# Side-chain preferences of a minibinder against a DUF2620 protein

A lone tyrosine provides the only aromatic ring in the site considered here, on a bacterial DUF2620 domain-containing protein. It accompanies a largely helical surface of isoleucine, methionine and glycine, interspersed with polar residues. All structures and binding changes below come from computational assessment of predicted interfaces, and none is measured.

Target sequence: MRVAIGGMKKPEMEAAIKRADSTIETVITTDIGAVPMLESGEVDYYFGACESGGGAAISILIGMIGYGKCCTVAKNGGQVNPEVIQKFIKDGKIVFGMAHDSIEKAVPVLVEALINAQ

Starting 72-residue minibinder: SSLSEVVKILMSGLDKRQRRVFRFFYRFFKKQINDEDEIITFLIPIFEKLMAADEDEFEELEEKMEKKMEKQ

This is the structural model for those sequences.
């Protein structure tokens, strides 16, 4: 599994992914830089943090990859719902946005859901 | 009405090259997204990115946009 990282707090995102599963390969990039990586299959997924989880880390990817491939897994102050994340993955989501203050609580749930969907 | 007014305000702050890129995202979001508030939510970060981009970042974004337009 290979994950492109964009948005805010990229080192923190990478550390959270590695803590959840040390075998996951990470690529620190940007939303724009992730476009060719996602299109070519160089990476499987994109994780991006922004201020509130309102879409700032994924808006470029919504336009370039597709609205149906993108979702938000945690907003600022919100809960992380494993069942919602599982449905996103079943529906073909590959671009995952989140609020920057939700990285520690969202990433373990998201990574486990992605592993279990393999 | 509220979406068209927000778009007018945002576009008035952009130069001609930036407007071309912004319009690409606006048209794409309108085709794919039914909720006007959600469209506005995604357009604001596009506007902010266009205002903040240096020339290299802007050229990269233009290039990606042009490739996507060619595939359509």
């Amino acid at each position: 599994m290979r994950v492109a990282i964009g948005g805010m707090k990229k080192p923190e995102m990478e550390a959270a992914i590695k803590r959840a599963d040390s075998t996951i390969e990470t690529v620190i990039t940007t939303d724009i830089g992730a476009v060719p990586m996602l299109e070519s299959g160089e990476v499987d997924y994109y994780f991006g943090a922004c201020e509130s989880g309102g879409g700032a880390a994924i808006s470029i990817l919504i336009g370039m990859i597709g609205y149906g491939k993108c979702c938000t897994v945690a907003k600022n102050g919100g809960q992380v719902n494993p069942e919602v994340i599982q449905k996103f993955i079943k529906d073909g989501k590959i671009v995952f946005g989140m609020a920057h203050d939700s990285i520690e609580k969202a990433v373990p749930v998201l990574v486990e859901a992605l592993i279990n969907a393999q | 009405s509220s979406l068209s007014e927000v778009v007018k305000i945002l576009m008035s702050g952009l130069d001609k090259r930036q407007r071309r890129v912004f319009r690409f995202f606006y048209r794409f979001f309108k085709k794919q997204i039914n909720d006007e508030d959600e469209i506005i939510t995604f357009l604001i970060p596009i506007f902010e990115k266009l205002m903040a981009a240096d020339e290299d970042e802007f050229e990269e974004l233009e290039e990606k946009m042009e490739k996507k337009m060619e595939k359509q």

Each mutant is compared with the parent sequence, meaning the best design so far. Mutations always refer to the binder.

## 1. F25->N

F25, in binder helix 2, rests against target I60, G63 and M64. On this prediction, F25->N would make binding much weaker. The mutant cannot be placed reliably on the target, probably because a small amide cannot replace the ring over this nonpolar patch. F25 stays.

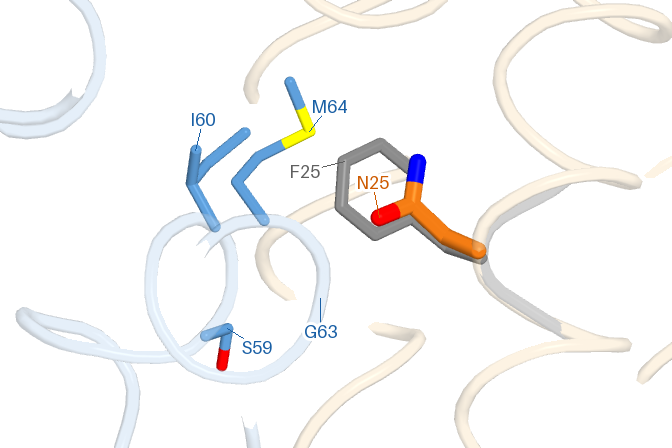
F25->N beside target S59, I60, G63 and M64, with the old side chain gray, the new one orange and target residues blue. Only one of the repeated predictions is pictured each time, with dashes for its possible hydrogen bonds; the discussion ignores those that don't recur across predictions.

## 2. M51->T + K64->A

Binder M51, in helix 3, has no lasting target contact, while K64, in helix 4, lies against target P36 and M64. The mutant's predicted affinity increases, and it becomes the parent sequence. A64 retains target M64, T51 stays uninvolved, and binder F28 gains target I62. Removing a charge from nonpolar surroundings may help, although neither mutation is tested alone.

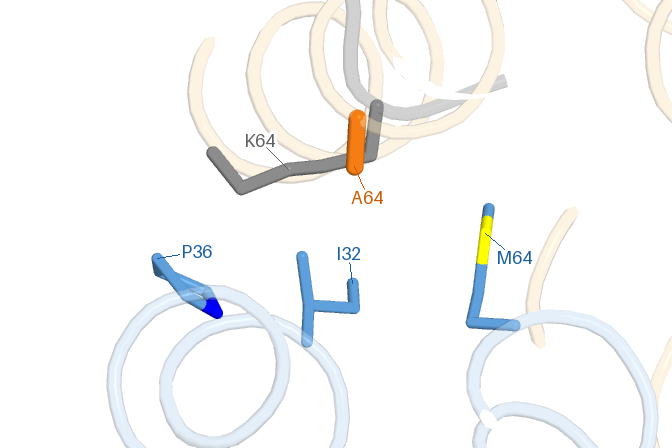
K64->A beside target I32, P36 and M64.

## 3. F42->E + E60->D

F42, in binder helix 3, contacts target G55 and I62 and makes a backbone hydrogen bond to S59. Binder E60, in helix 4, meets target I32. Judged against the parent sequence, the pair confers greatly diminished predicted binding and is discarded. Both new residues only graze those partners. A carboxylate is plausibly costly in the ring's nonpolar setting, but the shorter D60 may also contribute.

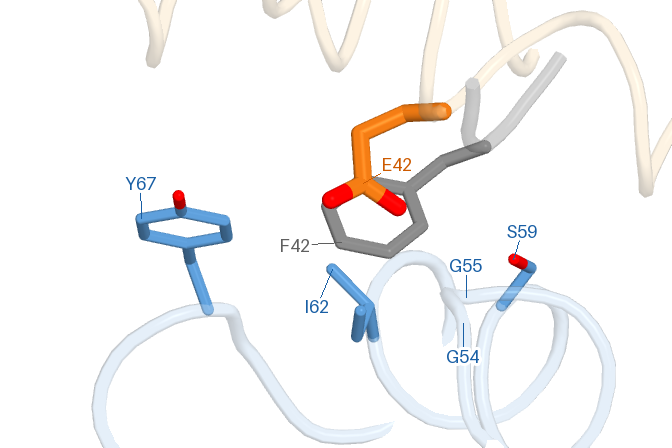
F42->E among target G54, G55, S59, I62 and Y67.

## 4. Q32->E

Q32, in binder helix 2, leans on target Y67. Q32->E is a predicted winner for binding and is carried forward. The glutamate hardly reaches the tyrosine, so contacts do not explain the gain; a longer-range effect of its negative charge is possible.

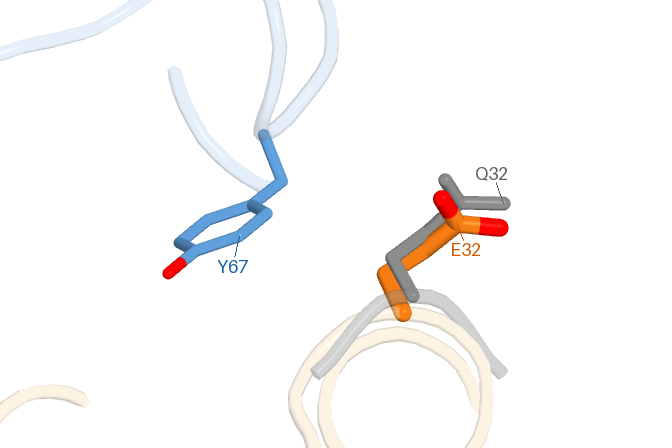
Q32->E beside target Y67.

## 5. I33->V

Binder loop residue I33 also adjoins target Y67. By this calculation, I33->V would weaken binding, so isoleucine stays. Valine still meets the tyrosine, while binder F42 exchanges target G55 for Y67. The smaller side chain may let neighbouring packing settle less favourably.

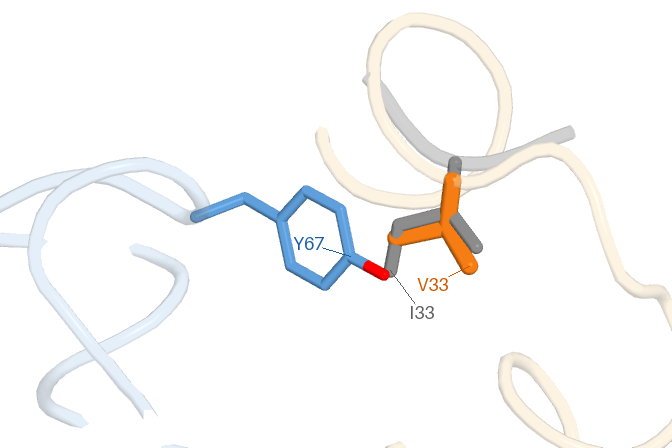
I33->V beside target Y67.

## 6. F29->M

F29, in binder helix 2, sits against target I62. The mutant's computed affinity decreases, and F29 is retained. Methionine reaches the same partner, so no lost contact accounts for the result. A rigid ring may simply cover isoleucine better than a flexible chain does.

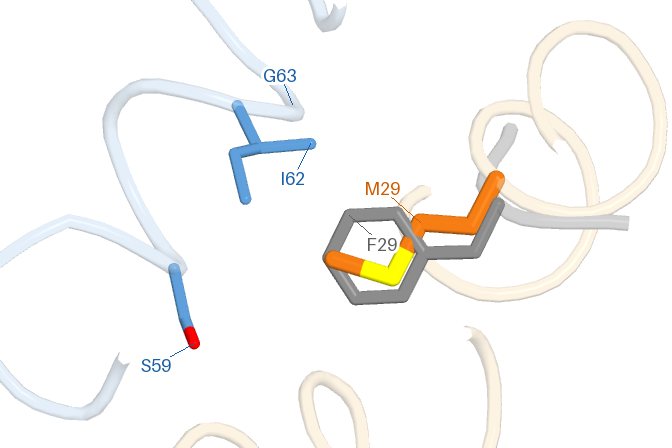
F29->M near target S59, I62 and G63.

## 7. K30->V + P45->A

Binder K30, in helix 2, makes no persistent contact, and P45, in helix 3, touches target A56. Relative to the parent sequence, the pair confers diminished predicted binding and is dropped. A45 keeps its partner, but binder F42 loses the backbone hydrogen bond to target S59. Proline may shape the helix to favour that bond, though an effect of V30 cannot be excluded.

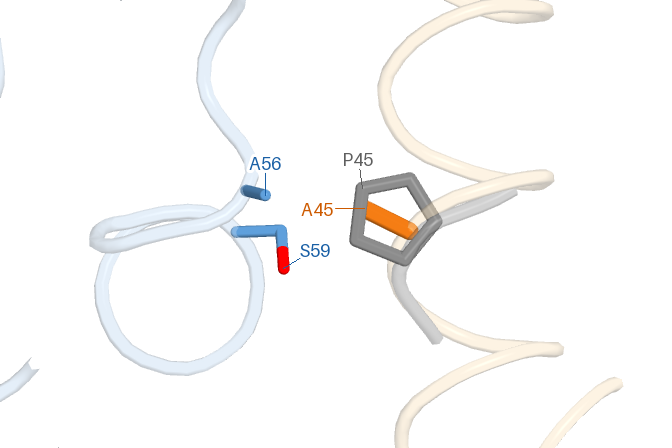
P45->A near target A56 and S59.

## 8. E32->D

Binder E32 only brushes target Y67. E32->D is predicted to be roughly neutral for binding, so glutamate stays. Aspartate settles against the tyrosine, while binder F28 loses target G63. The similar showing of both acids suggests that charge matters more here than length.

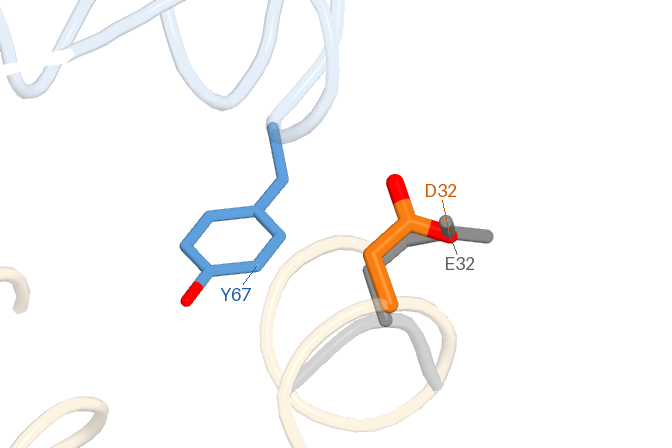
E32->D beside target Y67.

## 9. A64->G

Binder A64 contacts target M64 from helix 4. As modelled, A64->G would make binding weaker, and it is not kept. Glycine scarcely reaches the methionine. Removing the methyl group probably costs both packing and helix stability.

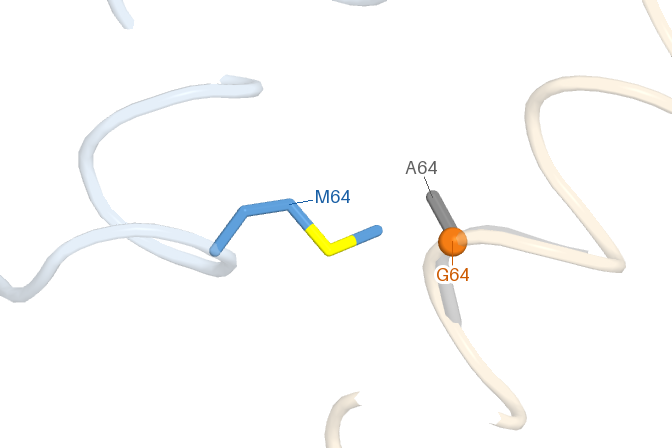
A64->G beside target M64.

## 10. I46->K

I46, in binder helix 3, lies against target S59 and I60. The mutant's predicted affinity falls sharply, and I46 remains. No dependable bound arrangement emerges, presumably because lysine brings a charge into a position suited to nonpolar packing.

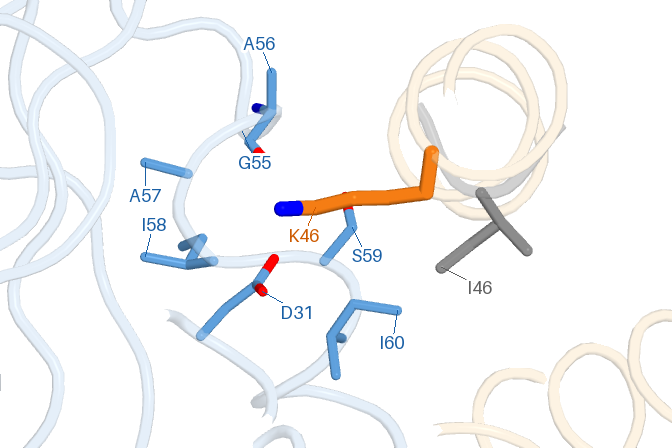
I46->K, laid onto the earlier design's pose, near target D31, A56, S59 and I60.

## 11. E38->R

E38, in binder helix 3, both hydrogen-bonds to target Y67 and rests against it. Compared with the parent sequence, E38->R confers poorer predicted binding and is set aside. Arginine preserves a hydrogen bond but loses the packing, suggesting that glutamate's fit or charge matters beyond the bond itself.

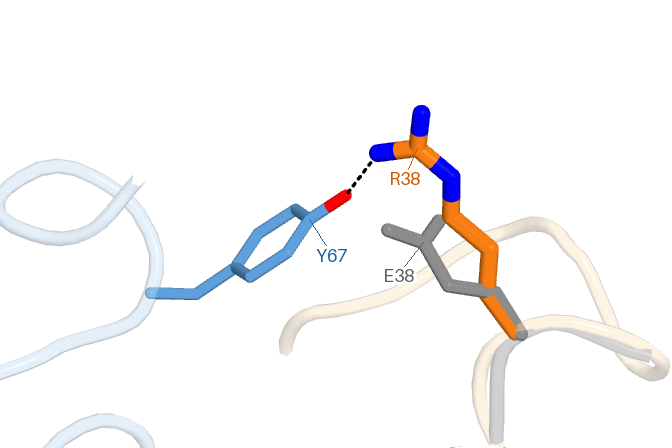
E38->R beside target Y67.

## 12. A64->S

The methyl group of binder A64 meets target M64. A64->S comes out about neutral for computed binding, and alanine stays. Serine contacts target V35 instead, binder K49 trades target I60 for I32, and binder E57 also reaches I32. These shifts may offset one another, with a small side chain sufficient at this position.

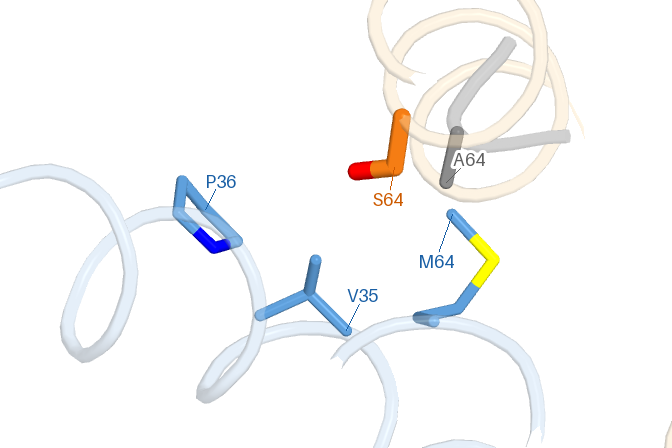
A64->S near target V35, P36 and M64.

## 13. I33->V + E60->Q

Binder I33 and E60 touch target Y67 and I32, respectively. On this prediction, the pair would weaken binding, so neither is kept. V33 retains its partner, whereas Q60 nearly loses its own. Binder T41, F42 and K49 gain target G54, Y67 and I32, respectively, while binder E38 stops packing against target Y67 and K49 leaves target I60. Valine is unfavourable alone, so the loss need not involve Q60.

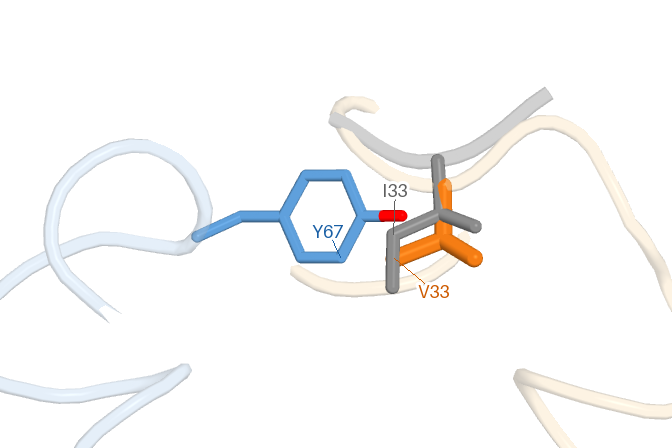
I33->V in the double mutant, beside target Y67.

## 14. F42->Q

Binder F42 spans target G55 and I62, with a backbone hydrogen bond to S59. The mutant's modelled affinity decreases, and phenylalanine stays. Glutamine hydrogen-bonds to target S59 and keeps I62 but loses G55, while binder E38 loses its hydrogen bond to target Y67. A polar contact apparently cannot compensate for the ring's broad surface.

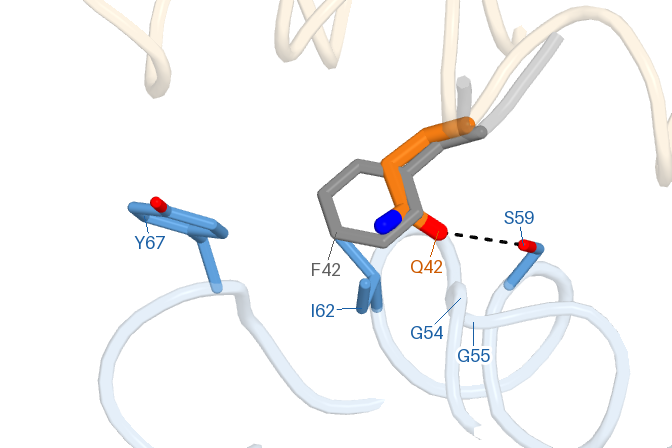
F42->Q among target G54, G55, S59, I62 and Y67.

## 15. E32->M + K67->D

Binder E32 skims target Y67, and binder K67, in helix 4, has no stable partner on the target. Against the parent sequence, the pair confers much poorer predicted binding and is discarded. Contacts are essentially unchanged and offer no explanation. Losing the acid at position 32, reversing the charge at position 67, or both could be responsible.

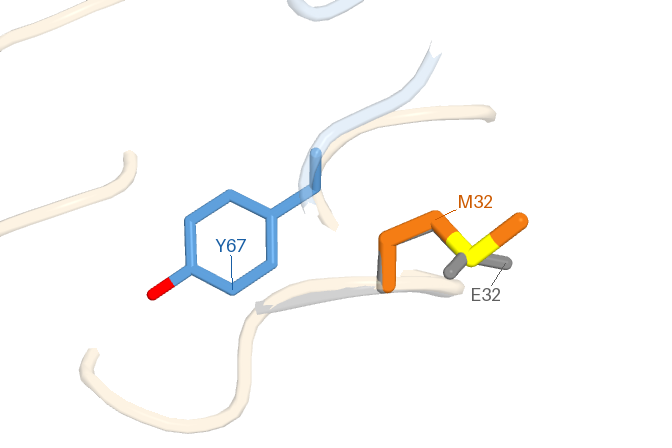
E32->M beside target Y67.

## 16. K49->R

K49, in binder helix 3, forms a salt bridge with target D31 and touches I60. K49->R emerges as a winner for predicted binding and joins the parent sequence. Arginine keeps the bridge without the I60 contact, and binder F24 loses target M64. The contacts alone do not explain the gain, but the guanidinium group may pair better with the carboxylate.

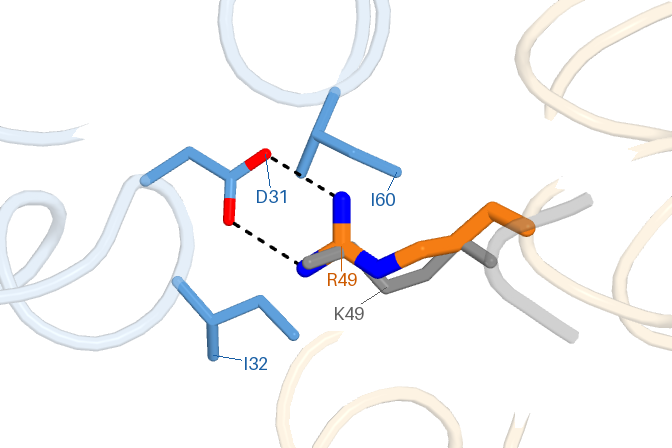
K49->R near target D31, I32 and I60.

## 17. I46->E

Binder I46 covers target S59 and I60. As computed, I46->E would make binding far weaker, so isoleucine stays. Glutamate keeps both contacts and even adds hydrogen bonds to target S59 and the I60 backbone. Together with the lysine result, this suggests that shielding either charge from water costs more than such bonds repay.

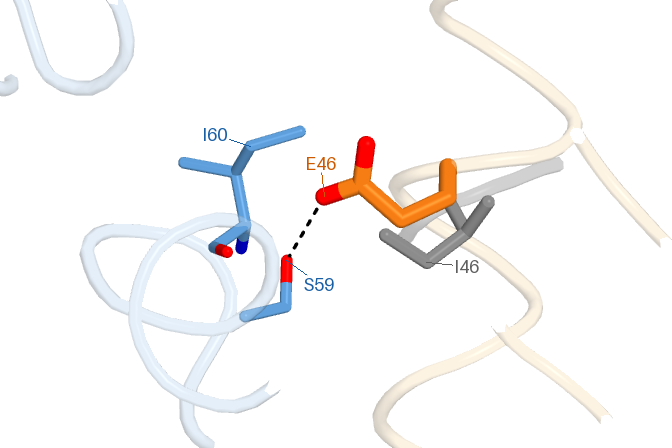
I46->E beside target S59 and I60.

## 18. F28->W + M65->F

F28, in binder helix 2, contacts target I62, G63 and G66, while binder M65, in helix 4, grazes target M64. The mutant's predicted affinity decreases, and both mutations are dropped. W28 only brushes target G63, F65 remains marginal, and binder L61 loses target I60. Added bulk at either position may hinder close approach.

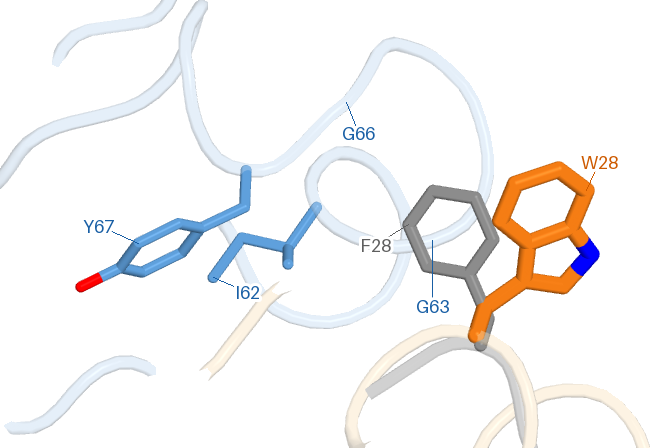
F28->W near target I62, G63, G66 and Y67.

## 19. R27->S + F28->V

In binder helix 2, R27 has no sustained target contact, while F28 lies across target I62, G63 and G66. Judged against the parent sequence, the pair confers improved predicted binding and is adopted. V28 touches only target G63, S27 remains uninvolved, and binder F24 regains target M64. A compact residue may seat the helix better, although removing the arginine could equally contribute.

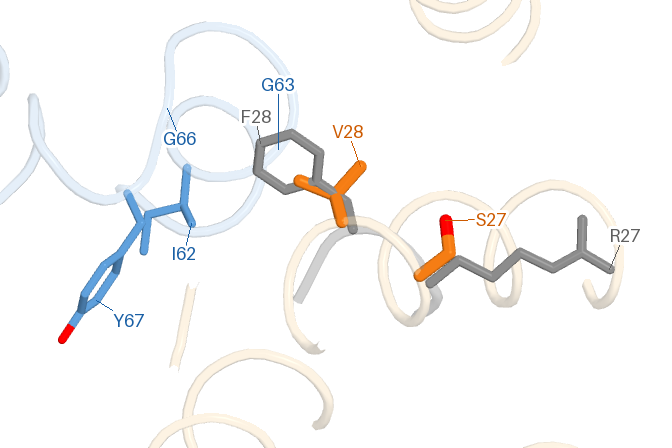
R27->S + F28->V with target I62, G63, G66 and Y67.

## The resulting design and the target's preferences

The best design carries R27->S + F28->V + Q32->E + K49->R + M51->T + K64->A. It has a confidently modelled interface and is predicted to bind far better than the starting design.

Final sequence: SSLSEVVKILMSGLDKRQRRVFRFFYSVFKKEINDEDEIITFLIPIFERLTAADEDEFEELEEAMEKKMEKQ

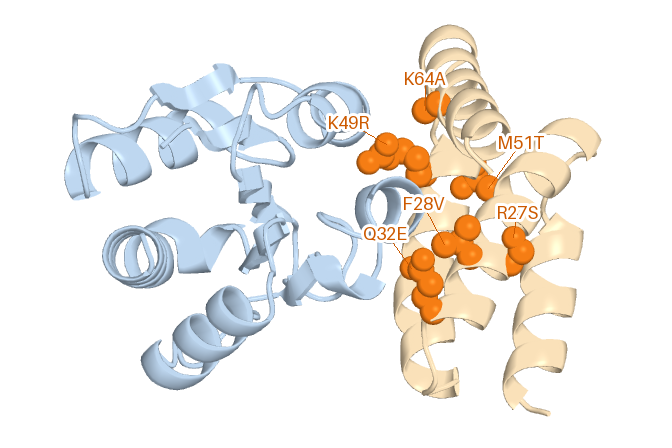
The whole final complex, with the target pale blue, the binder pale orange and side chains that differ from the start as orange spheres.

The predictions favour a nonpolar centre, with binder F25, F29, F42 and I46 covering the target surface around I60, I62, G63 and M64. Around target Y67, they favour isoleucine at binder position 33, glutamate at 38 and an acid at 32; in the final model, E32 lies against that tyrosine and hydrogen-bonds to its backbone. Opposite target D31, arginine is preferred to lysine at binder position 49.

Binder position 64 suits alanine or serine, while support for V28 and P45 comes only from paired mutations. Helix 4 also supplies contacts never tested by mutation: binder L61 with target I32 and I60, binder K68 with target M64, and a salt bridge from binder K71 to target E39.

The predictions argue most strongly against charge at binder position 46 and a small polar residue at 25. They also disfavour the tested replacements for the rings at 29 and 42, valine at 33, arginine at 38 and glycine at 64. At the centre of this site, they favour preserving nonpolar packing over adding hydrogen bonds.